Reading a minibinder interface on a bacterial carrier domain, one mutant at a time

The target is a carrier domain-containing protein from unclassified Mesorhizobium, and the sequence shown may be only one domain of it. Carrier domains ferry chemical cargo on a flexible arm attached to a conserved serine.

Target sequence: MDTLDLLRSALLEECGVEPNTVASSTHLLNDLDIDSLDLLRASYRIERTCGVKLPVQQWIALEYGDAAVEKSPFLVEEVCRYIEGVMNEPPGEKKFGVLGKD

The site centers on the target's Ser36, Leu37, Leu40, Arg41 and Tyr44, with Glu47, Lys53, Gln57, Ile60 and Tyr64 around them. It mixes greasy patches with charges of both signs: Asp35, Asp38 and Glu47 are acidic, Arg41 and Lys53 basic.

The binder is a 92-residue helical minibinder that meets this site with helices 2, 3 and 6.

Starting binder: SARERKEKVLRFLQRLIEYLEKRPETRKQAALLRRLKAFFEEMPDEDFEDRFGRPDVVDKIERPGIFEEMRDQLAGEPDPNRILAIFFRLLQ

Predicted starting complex, target first:
């Protein structure tokens, strides 16, 4: 499943958000009719689905506390980049890879 | 202990909810916090500790005047998301 589709699925299931309203340029809190708790619930569904922990509580504190943020952590493209970065991280998950065999 | 921290956070949330419910201008914030408390209760203790466990959280939530401080930080803001931001800054 594509990372954008994963996010869309979590938002649909937890928040009732139509998937086609969610694009790379969408701001999750400003552009959708959801609150921070809805987003926290969606992030926990993503964690259970693919093992990626989204630090949404830190993003909430940043977004509402700092007017100088160049890129909001709640832009869909930024969330997707975060998820993909964690999923593609090589050193922290080597139990059973061919190269990791004893 | 991790379980003690979660229990103290849940009791803090319950007391904060009751404090905010008494005033019409903060009832939406109290309702949102009630949903947060339910979400935390649903979350396994180890997941709660991993996401929200801070060694100083008990000191922060037991500080005298904390509810009034949080209410003042709302500053009449109509967006209920602000109470979550205030709460999560407390847990950072």
């Amino acid at each position: 499943m594509d990372t954008l589709d994963l996010l869309r699925s979590a938002l649909l299931e937890e928040c009732g958000v139509e998937p086609n309203t969610v694009a790379s340029s969408t701001h999750l809190l400003n552009d959708l009719d959801i609150d921070s708790l809805d987003l926290l619930r969606a992030s926990y569904r993503i964690e259970r689905t693919c093992g990626v922990k989204l630090p949404v509580q830190q993003w909430i504190a940043l977004e509402y506390g700092d007017a100088a943020v160049e890129k909001s952590p709640f832009l869909v493209e930024e969330v997707c980049r975060y998820i993909e970065g964690v999923m593609n991280e090589p050193p922290g998950e080597k139990k059973f890879g061919v190269l990791g065999k004893d | 202990s991790a379980r003690e921290r979660k229990e103290k956070v849940l009791r803090f949330l319950q007391r904060l909810i009751e404090y905010l419910e008494k005033r019409p201008e903060t009832r939406k914030q109290a309702a949102l916090l009630r949903r947060l408390k339910a979400f935390f209760e649903e979350m396994p203790d180890e997941d709660f500790e991993d996401r929200f466990g801070r060694p100083d959280v008990v000191d922060k939530i037991e500080r005298p005047g904390i509810f009034e401080e949080m209410r003042d930080q709302l500053a009449g803001e109509p967006d209920p998301n602000r109470i979550l931001a205030i709460f999560f800054r407390l847990l950072q």

Each mutant below is compared with the parent, meaning the best design so far. Structures and outcomes alike are computed; nothing here has been tested at the bench.

Q: Is L32F harmful or helpful to the complex with the target?
A: Neither; it is predicted to be roughly neutral. Leu32, on binder helix 2, lies against the target's Leu37, and Phe32 does the same. Nearby, the binder's Leu84 swaps Leu37 for Ile60. One greasy side chain probably substitutes for another here. The parent stays as it was.

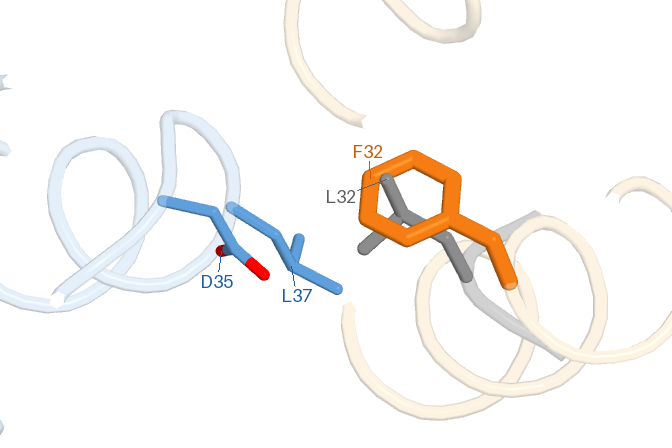
Close-up of L32F, with the old side chain in gray, the new one in orange and the target's Asp35 and Leu37 in blue. These views use one predicted model apiece and draw its polar contacts as dashes; the text counts only contacts that most of the models share.

Q: Does the G76E variant weaken or strengthen the association of the binder with the target?
A: It strengthens it, by prediction. Residue 76 sits on helix 5 and touches no target residue steadily, as Gly or as Glu. The one nearby shift is that the binder's Asp47 no longer crowds the like-charged Glu47 of the target. That is thin evidence, and the contacts don't really explain the gain. G76E joins the parent.

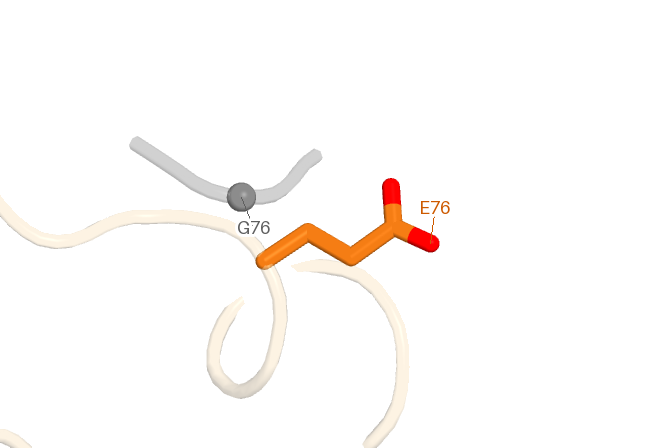
Close-up of G76E, with the old binder laid onto the new pose and no target residue near enough to draw.

Q: Can you tell me, please, whether binding to the target gets worse or better with the R89H variant?
A: Most likely neither, according to the model. Arg89, late in helix 6, only skims the target's Ala61, Tyr64 and Gly65. His89 settles against Ala61 and Tyr64, and the binder's Ala85 also reaches Tyr64, but Asn81 loses a hydrogen bond to that tyrosine. The gains and the loss may cancel. The change is not kept.

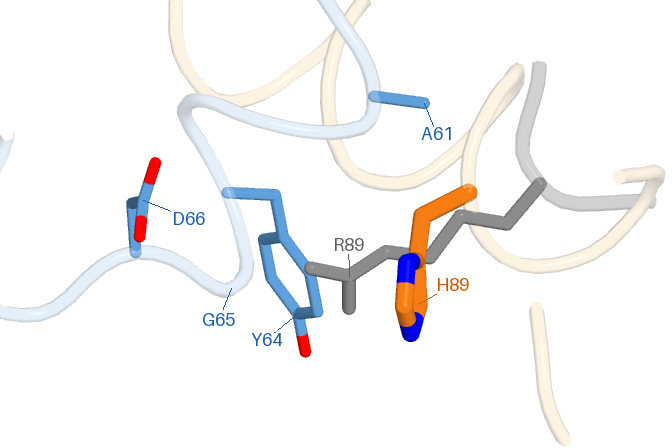
Close-up of R89H, with the target's Ala61, Tyr64, Gly65 and Asp66 drawn.

Q: What would you expect if R11K + I83Q were applied to the binder and then tested against the target?
A: Expect stronger binding, probably; that is the prediction. Lys11 on helix 1 and Gln83 on helix 6 both lack steady target contacts, as did Arg11 and Ile83. Elsewhere, Asn81 gains contact with the target's Asp35 while Ala85 gives up Ile60. Those small shifts don't account for the improvement, and the two changes can't be separated. Both are carried forward.

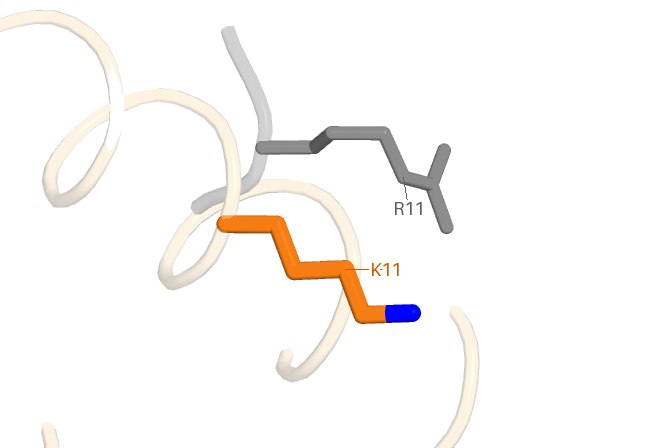
Close-up of R11K, with no target residue near enough to draw.

Q: Could you kindly advise me whether R35A + L84A weakens or strengthens the grip of this binder on the target?
A: It weakens it, the model predicts. Arg35 on helix 2 forms salt bridges with the target's Asp35 and Asp38 and covers Leu37; Ala35 keeps only a faint touch on Leu37 and Arg41. Leu84 on helix 6 rests on Ser36, Leu37 and Ile60, and Ala84 hardly reaches them. Lost charge pairing and lost greasy surface may both contribute, in unknown shares. The parent is unchanged.

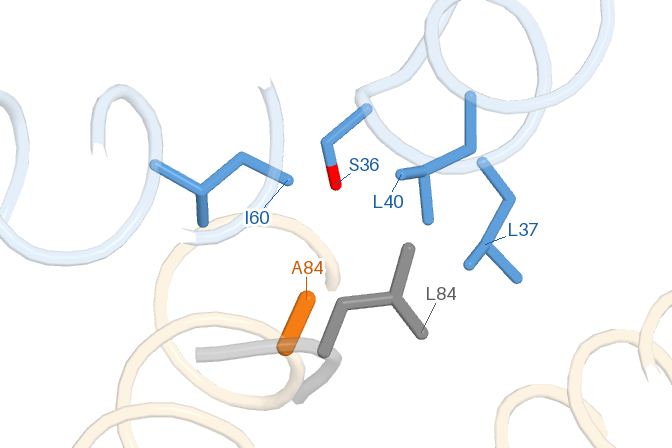
Close-up of L84A, with the target's Ser36, Leu37, Leu40 and Ile60 drawn.

Q: Is M43N + R51H + F52M + P80A harmful or helpful to the complex with the target?
A: Harmful, and by a large margin in the prediction. Asn43 still meets the target's Tyr44, as Met43 does. On helix 3, His51 loses Arg51's salt bridge with Glu47 and its backbone hydrogen bond to Gln57, while Met52 drops Phe52's contacts with Leu40 and Gln57. Ala80 loses a marginal touch near Asp35 and Ser36. The damage plausibly centers on helix 3, though four changes came together. None is kept.

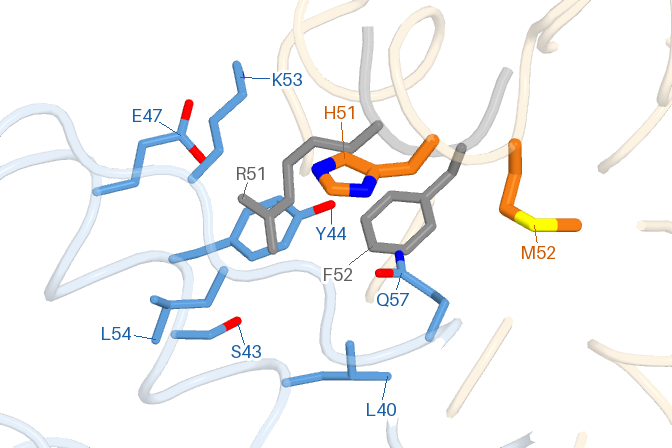
Close-up of R51H and F52M, with the target's Leu40, Ser43, Tyr44, Glu47, Lys53, Leu54 and Gln57 drawn.

Q: Does the F39Y + R51L variant weaken or strengthen the association of the binder with the target?
A: It weakens it, with a large predicted loss. Tyr39 holds the target's Leu40 and Arg41, adds Leu37 and a hydrogen bond to the backbone of Leu40, but leaves Tyr44. Leu51 keeps the backbone hydrogen bond to Gln57 but can't pair with Glu47, and neighboring Phe52 loses Leu40 and Gln57. An uncharged side chain facing Glu47 is a likely part of the problem, though the pair isn't separated. The parent stands.

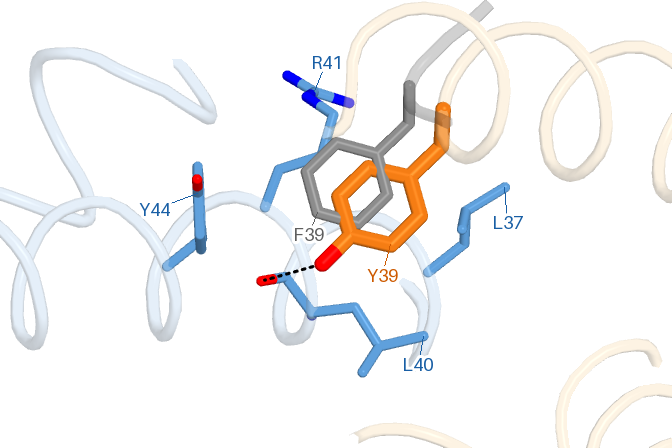
Close-up of F39Y, with the target's Leu37, Leu40, Arg41 and Tyr44 drawn.

Q: Can you tell me, please, whether binding to the target gets worse or better with the R35E + R51L + N81D + F88W variant?
A: Worse, most likely, and the modelled drop is large. Glu35 still covers the target's Leu37 but loses the salt bridges to Asp35 and Asp38. Leu51 gives up Glu47, and Phe52 again loses Leu40 and Gln57. Asp81 keeps Asn81's contacts, while Trp88 loses Phe88's contact with Ile60. Putting acid beside acid at position 35 probably hurts, but no single change can be blamed. All four are dropped.

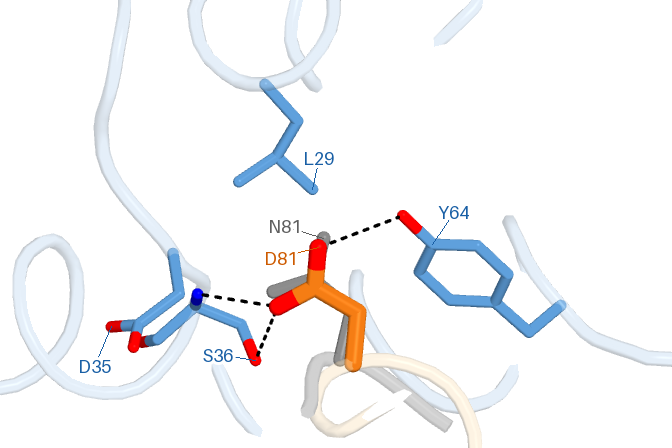
Close-up of N81D, with the target's Leu29, Asp35, Ser36 and Tyr64 drawn.

Q: What would you expect if V9I + A31E + L32F + P44D were applied to the binder and then tested against the target?
A: Expect stronger binding, probably, as the model has it. Ile9 and Glu31 touch nothing steadily, like Val9 and Ala31 before them. Phe32 stays on the target's Leu37, which the binder's Phe39 now also reaches. In the loop after helix 2, Asp44 makes a backbone hydrogen bond to Tyr44, where Pro44 had only a glancing touch. That new bond may help, but the credit can't be assigned; L32F alone was neutral in an earlier parent. All four changes are carried forward.

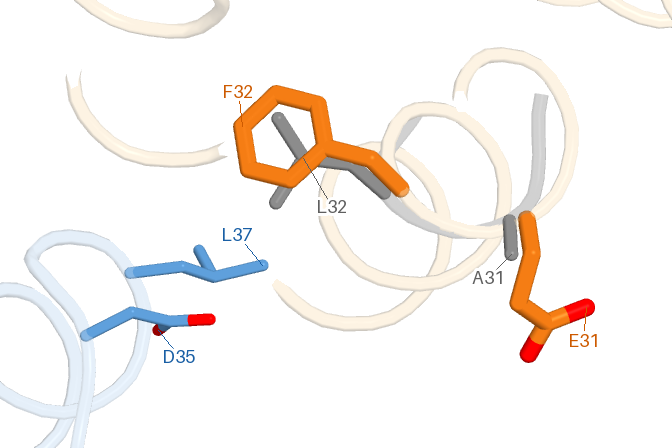
Close-up of L32F and A31E, with the target's Asp35 and Leu37 drawn.

Q: Could you kindly advise me whether R82S weakens or strengthens the grip of this binder on the target?
A: It weakens it, by prediction. Arg82 on helix 6 lies along the target's Tyr64, and Ser82 scarcely reaches it. As the only change, it points to position 82 itself: serine is probably too small to cover the tyrosine. Arg82 stays in the parent.

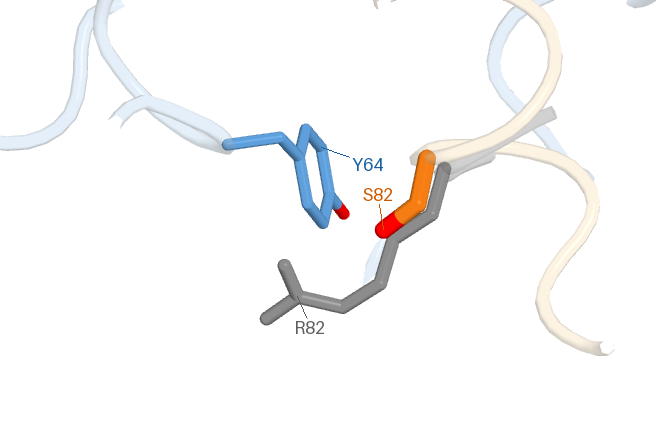
Close-up of R82S, with the target's Tyr64 drawn.

Q: Is F32L + A38D + F52H + F88S harmful or helpful to the complex with the target?
A: Harmful, with a large predicted loss. Leu32 still covers the target's Leu37, and Asp38 loses only a faint touch on Arg41. His52 trades Phe52's contacts with Leu40 and Gln57 for a hydrogen bond to Tyr44. Ser88 keeps Gln57, now with a hydrogen bond, but loses Leu40 and Ile60. Hydrogen bonds to Tyr44 from Asp44 and Asp47 vanish too. Swapping two aromatic rings for more polar groups probably costs greasy contact, though the shares are unknown. The parent is kept.

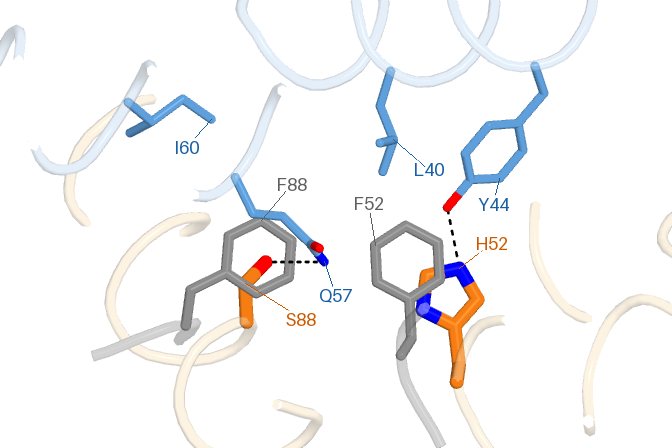
Close-up of F88S and F52H, with the target's Leu40, Tyr44, Gln57 and Ile60 drawn.

Q: Does the A38F variant weaken or strengthen the association of the binder with the target?
A: It does neither, the model suggests. Ala38 on helix 2 grazes the target's Arg41, and the larger Phe38 finds no steady partner. Ala85 picks up Tyr64 elsewhere. Position 38 probably lies too far to the side for added bulk to matter. The change is not adopted.

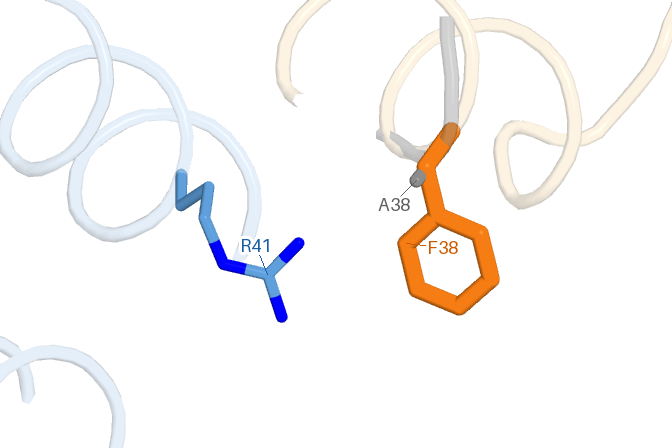
Close-up of A38F, with the target's Arg41 drawn.

Q: Can you tell me, please, whether binding to the target gets worse or better with the A38E + F39L + M43L + F88W variant?
A: Worse, most likely, in the model's view. Glu38 finds no steady contact. Leu39 keeps the target's Leu40 and Tyr44 but loses Phe39's hold on Leu37 and Arg41. Leu43 still meets Tyr44, while Trp88 keeps only Gln57 of Phe88's three partners. Asp44 and Asp47 also lose their hydrogen bonds to Tyr44. Reduced greasy coverage is a reasonable suspect, but the four changes aren't separated. The parent remains.

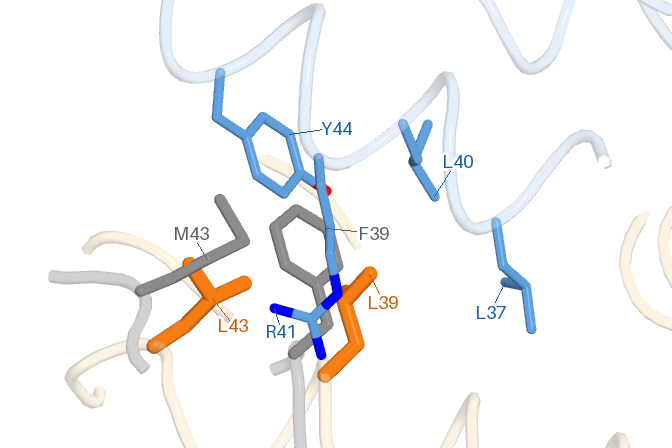
Close-up of F39L and M43L, with the target's Leu37, Leu40, Arg41 and Tyr44 drawn.

Q: What would you expect if R51V + F52T + P80S + N81L were applied to the binder and then tested against the target?
A: Expect much weaker binding, likely, if the prediction holds. Val51 loses the salt bridge with the target's Glu47 and the backbone hydrogen bond to Gln57, and Thr52 touches nothing steadily. Ser80 gains a backbone hydrogen bond to Ser36. Leu81 finds Leu29 and Ile60 but forfeits Asn81's hydrogen bonds to Ser36 and Tyr64. Losing charge and polar partners together probably outweighs the new contacts. None of the four is kept.

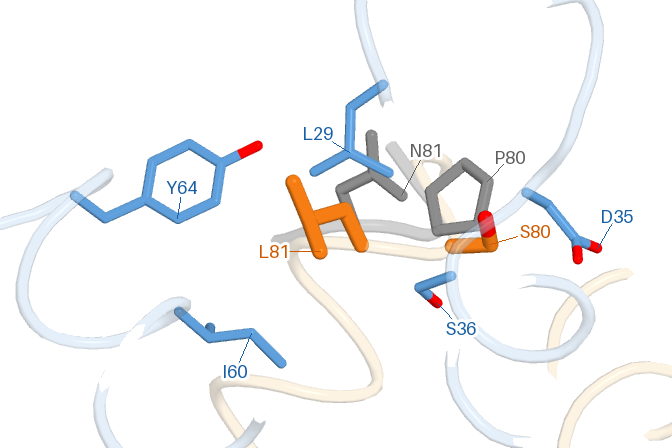
Close-up of N81L and P80S, with the target's Leu29, Asp35, Ser36, Ile60 and Tyr64 drawn.

Q: Could you kindly advise me whether N81L + R82H weakens or strengthens the grip of this binder on the target?
A: It weakens it, the model predicts. Leu81 again reaches the target's Leu29 and Ile60, plus Glu63, but loses the hydrogen bonds to Ser36 and Tyr64. His82 still lies against Tyr64, as Arg82 does. Leucine can't replace asparagine's hydrogen bonds, which may be the main cost, though R82H could contribute. The parent stays.

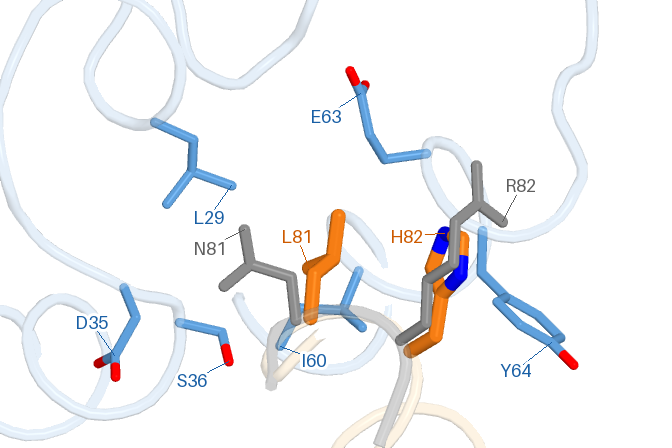
Close-up of N81L and R82H, with the target's Leu29, Asp35, Ser36, Ile60, Glu63 and Tyr64 drawn.

Q: Is R51K harmful or helpful to the complex with the target?
A: Neither; it is predicted to be roughly neutral. Lys51 keeps the salt bridge with the target's Glu47 and the backbone hydrogen bond to Gln57, and adds a hydrogen bond to the backbone of Leu54. Positive charge is probably what matters most here, and both residues supply it. The parent keeps Arg51.

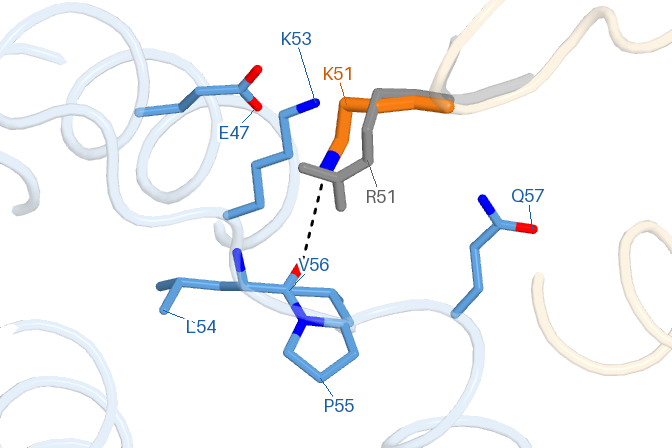
Close-up of R51K, with the target's Glu47, Lys53, Leu54, Pro55, Val56 and Gln57 drawn.

The best design is therefore the parent carrying G76E, R11K, I83Q, V9I, A31E, L32F and P44D, predicted to bind far better than the start.

Final binder: SARERKEKILKFLQRLIEYLEKRPETRKQAEFLRRLKAFFEEMDDEDFEDRFGRPDVVDKIERPGIFEEMRDQLAEEPDPNRQLAIFFRLLQ

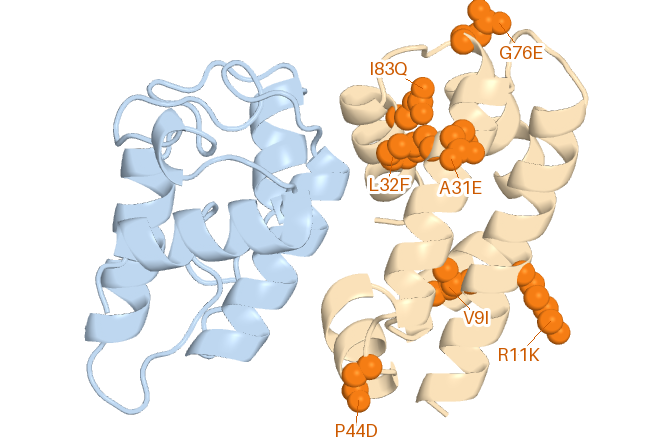
The whole final complex, with the target in pale blue, the binder in pale orange and the side chains that differ from the start as orange spheres.

What does this target want from a binder? The predictions favor a positive charge at position 51, facing Glu47: lysine does as well as arginine, while histidine, leucine and valine appear only in mutants that fare far worse. Arginine at 35 suits Asp35 and Asp38, though its replacements were never tried alone.

They also favor greasy side chains over the target's hydrophobic patches: Phe or Leu at 32, Phe at 39, 52 and 88, and Leu at 84. The evidence for those last four comes from combined changes, so it is suggestive only. Asparagine at 81 looks worth keeping for its hydrogen bonds to Ser36 and Tyr64, and position 82 needs a side chain long enough to cover Tyr64.

Avoid acid near Asp35 and Asp38, small or polar replacements for the aromatic residues, and serine at 82. Positions 38 and 89 each tolerate the one single change tried there. Finally, several gains arrive with changes far from the target, for reasons the contacts don't show, so residues outside the interface deserve attention too.